Side-chain swaps in a minibinder against a YmaF family protein

A tyrosine on one strand of the target, a YmaF family protein from Bacillota, stood out at the binding site: its backbone hydrogen-bonded to the binder while its ring lay against the binder's N-terminal loop. The binder was a helical miniprotein of 67 residues. All structures and binding effects described here came from computation, not from measurement.

Target sequence: MAHTSLHVHDHTGLTTCNDEHCHIHPGVTTPPVPYGDNHYHEIIGQTTYQDGHYHSYRANTTLAAYLPNGYHTHYASFETSFADGHVHSIMGYVMPVKPEIE

Starting binder sequence: QNRFYMTAEELVDMAERWLRNAKRNKDFELARRAAREMFEMVREDFGDELDDEQYDRLLKAYEEAFN

The two are predicted to dock like this:
């Protein structure tokens, strides 16, 4: 069960550009959360400060989507917190990882 | 089976998105490094999974992000 070993995924990217601006959501996921014979992660954090504000977020990824050669990734699609009168969406796959086998 | 598998098209779409985000964010070095790593991983570890059109899309996205 190499994909459930200790690992994280880089999720860094851009939010949607709502209200004429975007933010970066920097960082990595939490470690894996087991779910049956698969797993998911949480994406928790704050965006970069842009246009005089920032947003927070907390959401789960999908279960792992597997790739050849022992890599896997996850999809996430969620909205940020409401701040400065709006929200942004964050969506996409996280950086694939090939966990070590032990 | 609870396992889900990505297609080659989805893989290229993912890589293109990472590269486009790096292009928009040229001053954020961590994101640019991660996008380069994504590109290299796809090219090196999944090259046999891509057809010529998919590979060309990947190369064009890289060129636009890092030229």
């Amino acid at each position: 069960m190499a994909h459930t070993s200790l690992h994280v995924h880089d999720h860094t990217g851009l939010t949607t550009c709502n209200d004429e601006h975007c933010h970066i959501h920097p960082g990595v996921t939490t470690p894996p959360v087991p779910y049956g014979d698969n797993h998911y992660h949480e994406i928790i954090g704050q965006t970069t400060y842009q246009d005089g504000h920032y947003h927070s977020y907390r959401a789960n990824t999908t279960l792992a989507a597997y790739l050849p050669n022992g890599y896997h990734t996850h999809y996430a699609s969620f909205e940020t917190s409401f701040a400065d009168g709006h929200v942004h969406s964050i969506m996409g796959y996280v950086m694939p990882v090939k966990p070590e086998i032990e | 089976q609870n396992r889900f598998y990505m297609t080659a098209e989805e893989l290229v779409d993912m890589a293109e998105r990472w590269l486009r985000n790096a292009k928009r964010n040229k001053d954020f070095e961590l994101a640019r490094r991660a996008a380069r790593e994504m590109f290299e991983m796809v090219r090196e570890d999944f090259g046999d999974e891509l057809d010529d059109e998919q590979y060309d899309r990947l190369l064009k996205a890289y060129e636009e992000a890092f030229n």

That tyrosine, Y66, belonged to a largely hydrophobic strand surface that also included target L67, P68, Y71 and Y93. The binder's two helices extended from there past target M95 and P96 toward loops bearing D10, T12, L14 and I24. Each variant was made from, and compared with, the best design so far, called the working design. All swaps were in the binder.

The first variant, N21→F, replaced a helix 1 asparagine that rested against target L14. Predicted binding was weaker, and the swap was dropped. No reliable complex emerged. Although phenylalanine suits a leucine chemically, the ring may have been too large for this spot.

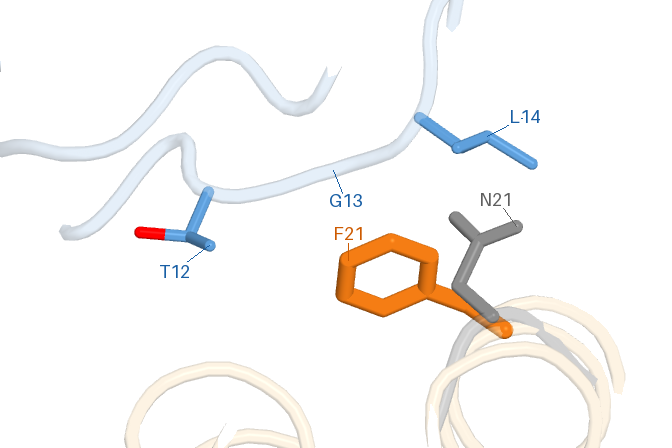
N21→F beside target T12, G13 and L14, with the old side chain in gray, the new one in orange and target residues in blue. Throughout, dashed lines are the polar contacts of just the one model drawn; some don't hold up in repeat predictions, and the text doesn't count them.

In R17→Y/E37→K, the old helix 1 arginine only grazed target M91 and G92, and the helix 2 glutamate grazed target M95. Predicted binding was essentially unchanged, so the working design stayed. Y17 settled against both residues and hydrogen-bonded to the M91 backbone, while K37 remained peripheral. Binder W18 and F28 lost contact with target D10 and P26, respectively, which may have offset the gain.

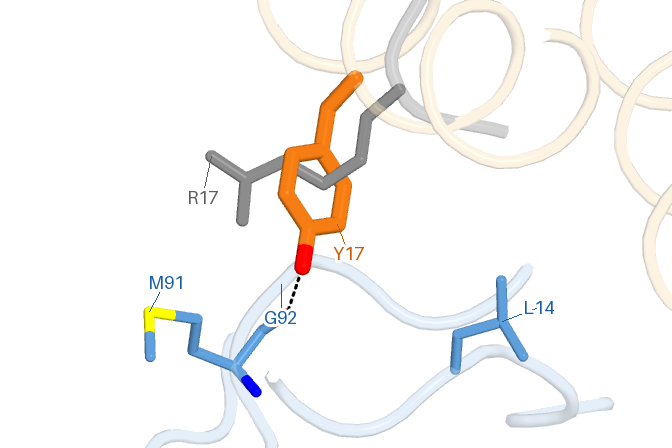
R17→Y with target L14, M91 and G92.

M6→Y/E10→V altered a loop methionine nestled among target A65, L67, T73 and Y93, with its backbone bonded to Y66, and a helix 1 glutamate that brushed target Y93. The variant was predicted to bind worse and was set aside. Its placement on the target was uncertain. A rigid tyrosine may fit poorly where a flexible methionine lay, though the valine could also have contributed.

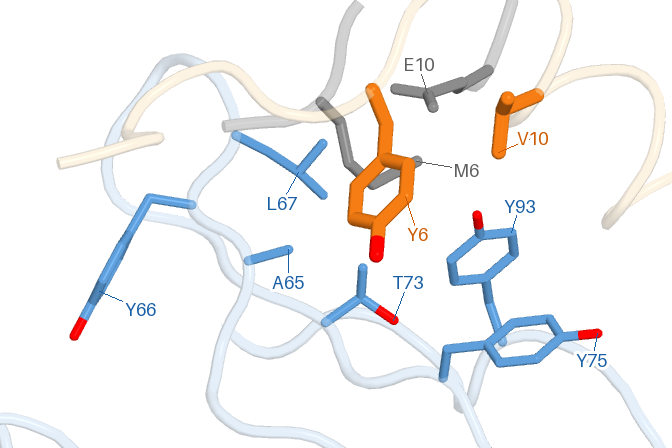
The M6→Y/E10→V variant with target A65, Y66, L67, T73, Y75 and Y93.

A8→I enlarged a helix 1 alanine that had no lasting contact with the target. Predicted binding was much stronger, and this became the working design. I8 reached target P68, probably covering a nonpolar ring that alanine was too short to meet. Distant contacts shifted too: binder N25 and F28 gained target L14, and A34 gained target T12, while binder W18, R24 and N25 let go of target D10, L14 and I24, respectively.

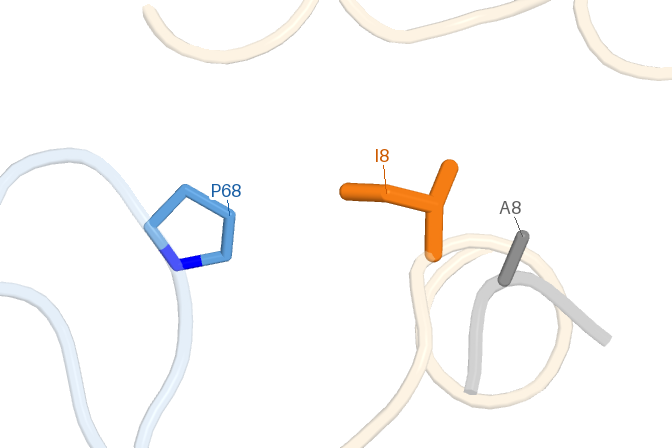
A8→I next to target P68.

F46→E exchanged a helix 2 phenylalanine that lay against target L67, P68 and Y71. This variant was predicted to bind far worse and was not kept. It could not be placed with confidence. The likely cause was the loss of a large hydrophobic contact, together with the cost of putting a carboxylate against a nonpolar patch.

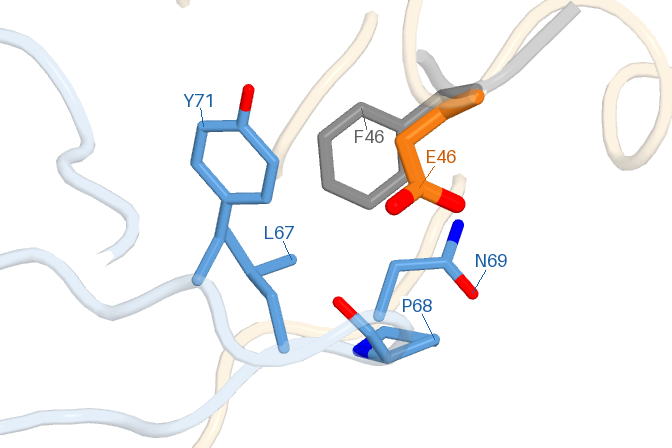
F46→E laid onto the earlier design's pose, with target L67, P68, N69 and Y71.

M6→F/A34→G changed the methionine that touched target L67, T73 and Y93, along with the helix 2 alanine facing target T12. Predicted binding was much weaker, and both swaps were discarded. No dependable pose was found. This second ring at position 6 again suggested a poor fit, but glycine removes a methyl group and tends to destabilize helices, so either swap could have been responsible.

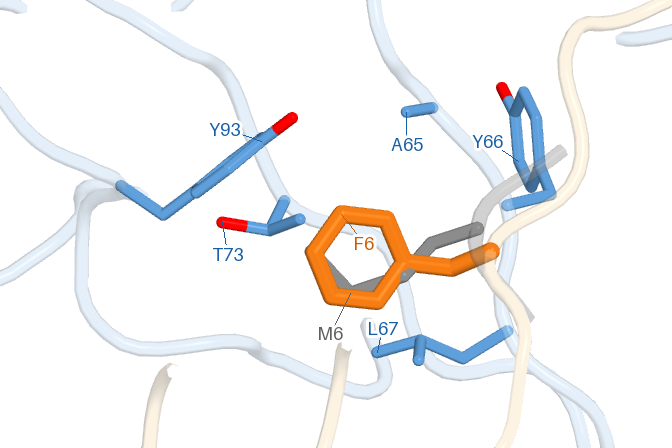
M6→F among target A65, Y66, L67, T73 and Y93.

W18→R replaced a helix 1 tryptophan that leaned on target V94 and M95. The variant was predicted to bind far better and became the working design, now carrying I8 and R18. The arginine hydrogen-bonded to the backbone of target T12, and binder M41 gained contact with target M95. A long, flexible hydrogen-bond donor apparently suited the exposed loop backbone better than a bulky ring did.

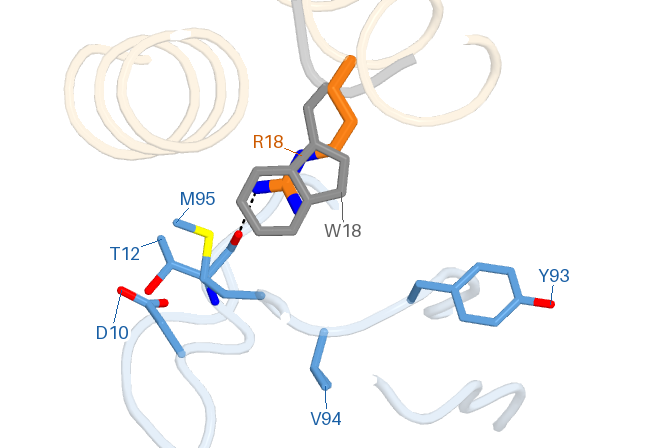
W18→R with target D10, T12, Y93, V94 and M95.

F4→H/F28→W involved two loop phenylalanines. F4 touched target L63 and made a backbone bond to Y66, while F28 sat among target L14, C22, I24 and Q50. Much weaker binding was predicted, and the pair was dropped. H4 kept the backbone bond and met target A65, and W28 kept the same neighbors. However, R18 switched from the target's T12 backbone to that of Y93, and binder A31 lost target L14. The larger indole may have nudged the binder off these loops, although its effect was not isolated.

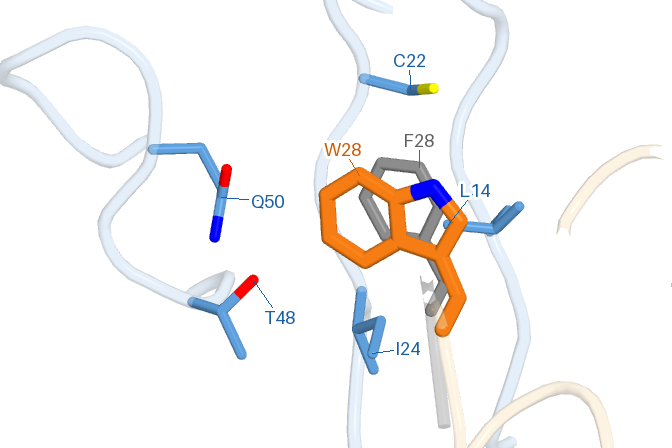
F28→W among target L14, C22, I24, T48 and Q50.

A34→V/F46→D changed the alanine against target T12 and the phenylalanine against target L67, P68 and Y71. The variant was predicted to bind much worse and was not retained. It yielded no trustworthy complex. Aspartate probably clashed with the hydrophobic patch as glutamate had, leaving the effect of valine unknown.

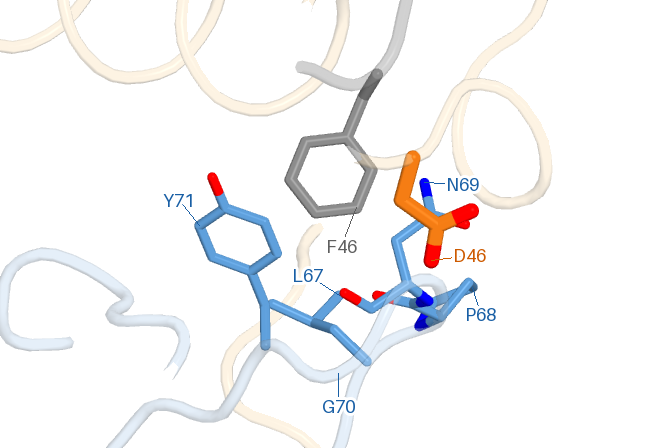
F46→D laid onto the earlier design's pose, with target L67, P68, N69, G70 and Y71.

F46→V/E49→P swapped the same phenylalanine and a helix 2 glutamate that skimmed target N69. Predicted binding was again far weaker, so the working design stood. The binder's position could not be settled. Valine is hydrophobic but may be too short to span the patch, and proline may separately have distorted the helix.

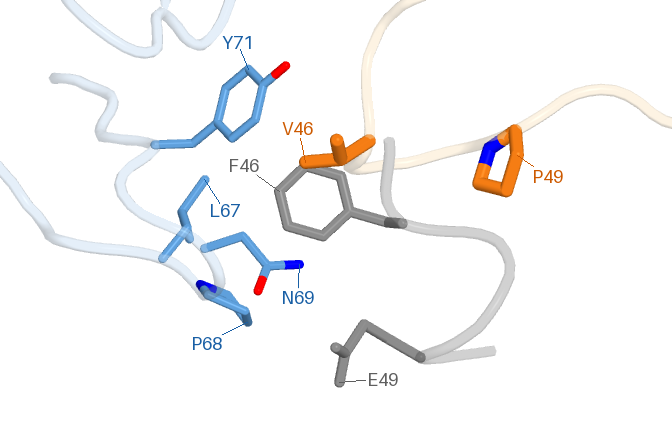
The F46→V/E49→P variant with target L67, P68, N69 and Y71.

L30→Y replaced a helix 2 leucine in contact with target T12 and I24. This swap made predicted binding much weaker and was dropped. Y30 touched the same residues, but binder F28 lost target C22, and R18 again traded the T12 backbone for that of Y93. The longer ring plausibly disturbed the fit of its neighbors against the target loops.

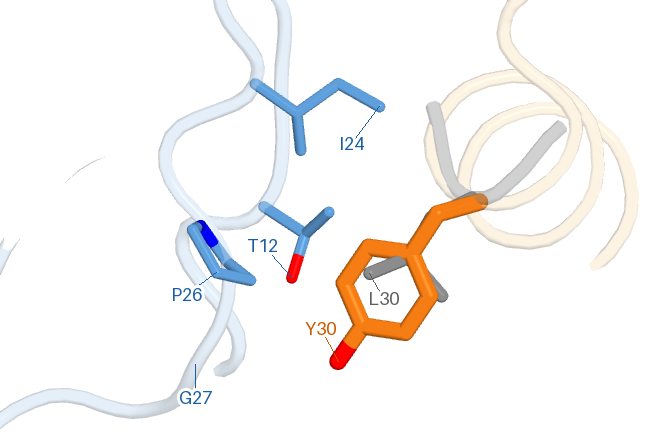
L30→Y with target T12, I24, P26 and G27.

F4→V/E49→S shortened both the phenylalanine by target L63 and the glutamate at the fringe of target N69. The variant was predicted to bind about equally well and was not adopted. V4 touched target A65 and kept the backbone bond to Y66, S49 made no persistent contact, and binder M41 lost target M95. Neither original side chain appeared essential.

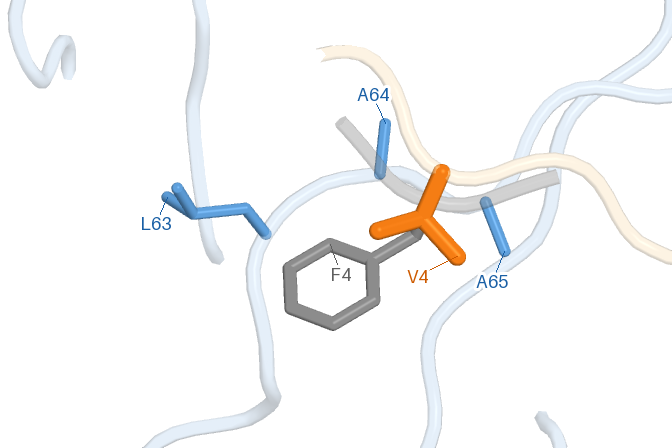
F4→V near target L63, A64 and A65.

F4→P, on its own, removed the ring that touched target L63. Predicted binding hardly changed, and F4 was retained. Proline made no steady side-chain contact but preserved the backbone bond to target Y66, presumably through its carbonyl. The main chain therefore seemed to matter more here than the ring.

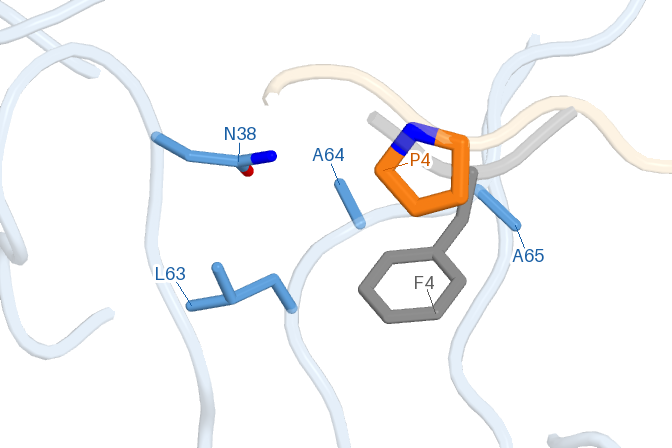
F4→P with target N38, L63, A64 and A65.

F28→S/M38→F altered the phenylalanine among target L14, C22, I24 and Q50 and a helix 2 methionine lying on target M95 and P96. The pair was predicted to bind far worse and was discarded. S28 only brushed target I24, binder A31 lost target G13, and F38 kept the methionine's partners. Lost hydrophobic coverage at position 28 was the likelier cause, though the swaps were not tested separately.

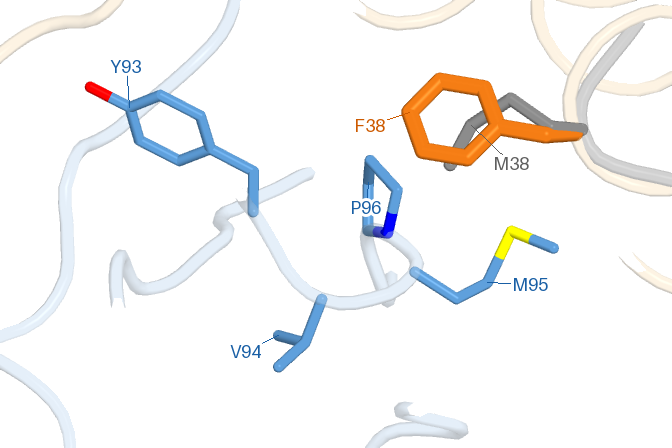
M38→F against target Y93, V94, M95 and P96.

L11→I/L30→F changed a helix 1 leucine touching target L67 and the leucine touching target T12 and I24. Predicted binding was much weaker, and neither swap was kept. I11 still met L67, but F30 made only glancing contact with T12 and I24. Binder I8, N25 and M41 lost target P68, L14 and M95, respectively. Binder M6 gained target A65, and R18 and N21 bonded to the target backbone at Y93 and L14, evidently without compensating. As with tyrosine, a ring at position 30 may have unseated the binder, although I11 could have shared the blame.

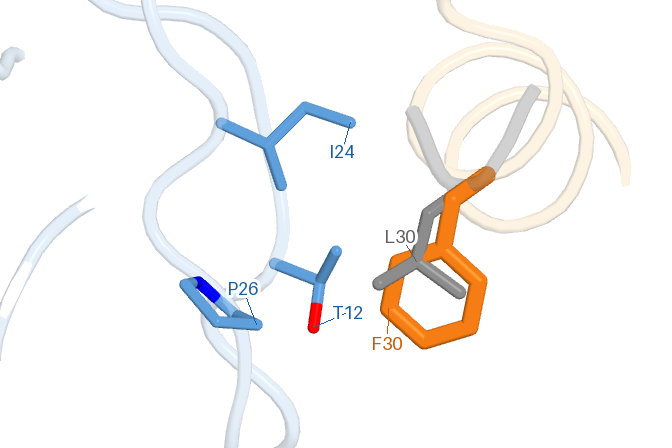
L30→F with target T12, I24 and P26.

N25→S shortened a loop asparagine resting on target L14. Far weaker binding was predicted, and the asparagine stayed. Serine scarcely reached L14, but that small loss did not readily explain so large an effect. The asparagine may also have helped shape the loop between the helices.

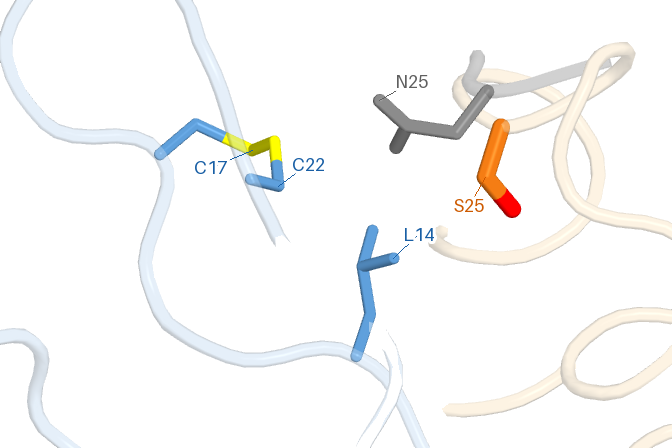
N25→S beside target L14, C17 and C22.

F4→R/E37→R replaced the phenylalanine by target L63 and a glutamate that now lay close to the like-charged target D10. The variant was predicted to bind better and was carried forward. R4 kept the backbone bond to target Y66, touched A65 and hydrogen-bonded to Y93. R37 formed a salt bridge with D10, while binder M41 lost target M95. Turning repulsion into attraction probably helped, but neither arginine could be credited alone. The earlier K37, tried alongside Y17 and before I8 and R18 were present, had formed no such bridge and brought no net gain.

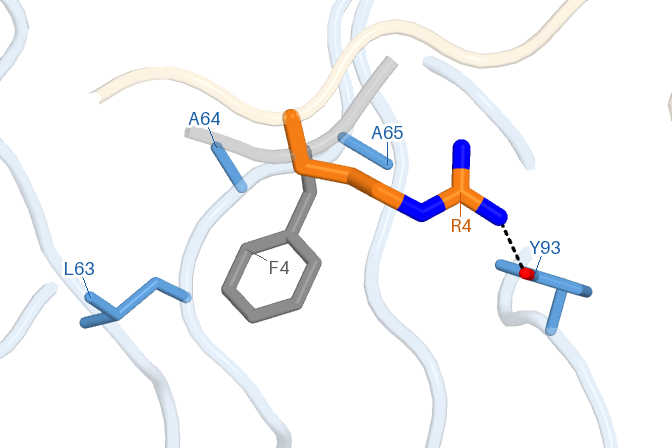
F4→R with target L63, A64, A65 and Y93.

This variant was the best design overall. It carried F4→R/A8→I/W18→R/E37→R, had a confidently modelled interface and was predicted to bind far better than the starting design.

Final binder sequence: QNRRYMTIEELVDMAERRLRNAKRNKDFELARRAARRMFEMVREDFGDELDDEQYDRLLKAYEEAFN

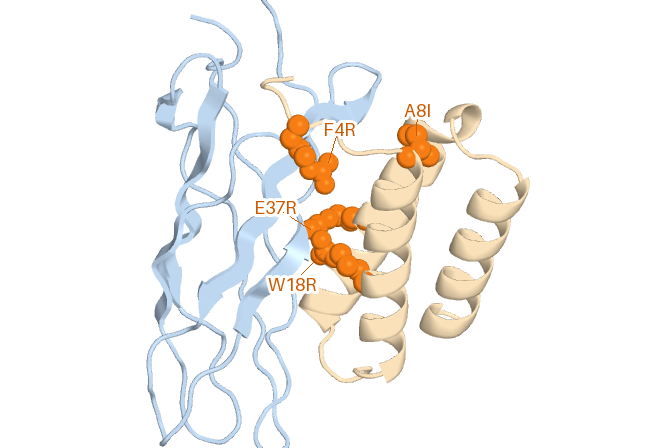
The final complex, with the target in pale blue, the binder in pale orange and the side chains that differ from the start as orange spheres.

On the target's strands, the predictions favored backbone pairing of binder positions 4 and 6 with Y66, surrounded by well-fitted hydrophobic side chains: methionine at 6, isoleucine at 8, leucine at 11 and phenylalanine at 46. Binder M14, M38 and M41 covered target Y93, M95, P96 and Y71, and D45 added hydrogen bonds to target N69 and Y71. At the target's loops, the predictions favored F28, L30 and N25 against the surface around L14 and I24, an arginine at 18 to reach the T12 backbone, and probably another at 37 to pair with D10. Position 4 tolerated varied side chains, with arginine able to reach target Y93. The predictions argued against an acid at 46, aromatic rings at 21 or 30, and serine at 25. Less certainly, because those swaps came in pairs, they also disfavored rings at 6, valine at 46, either serine or tryptophan at 28, and glycine or valine at 34.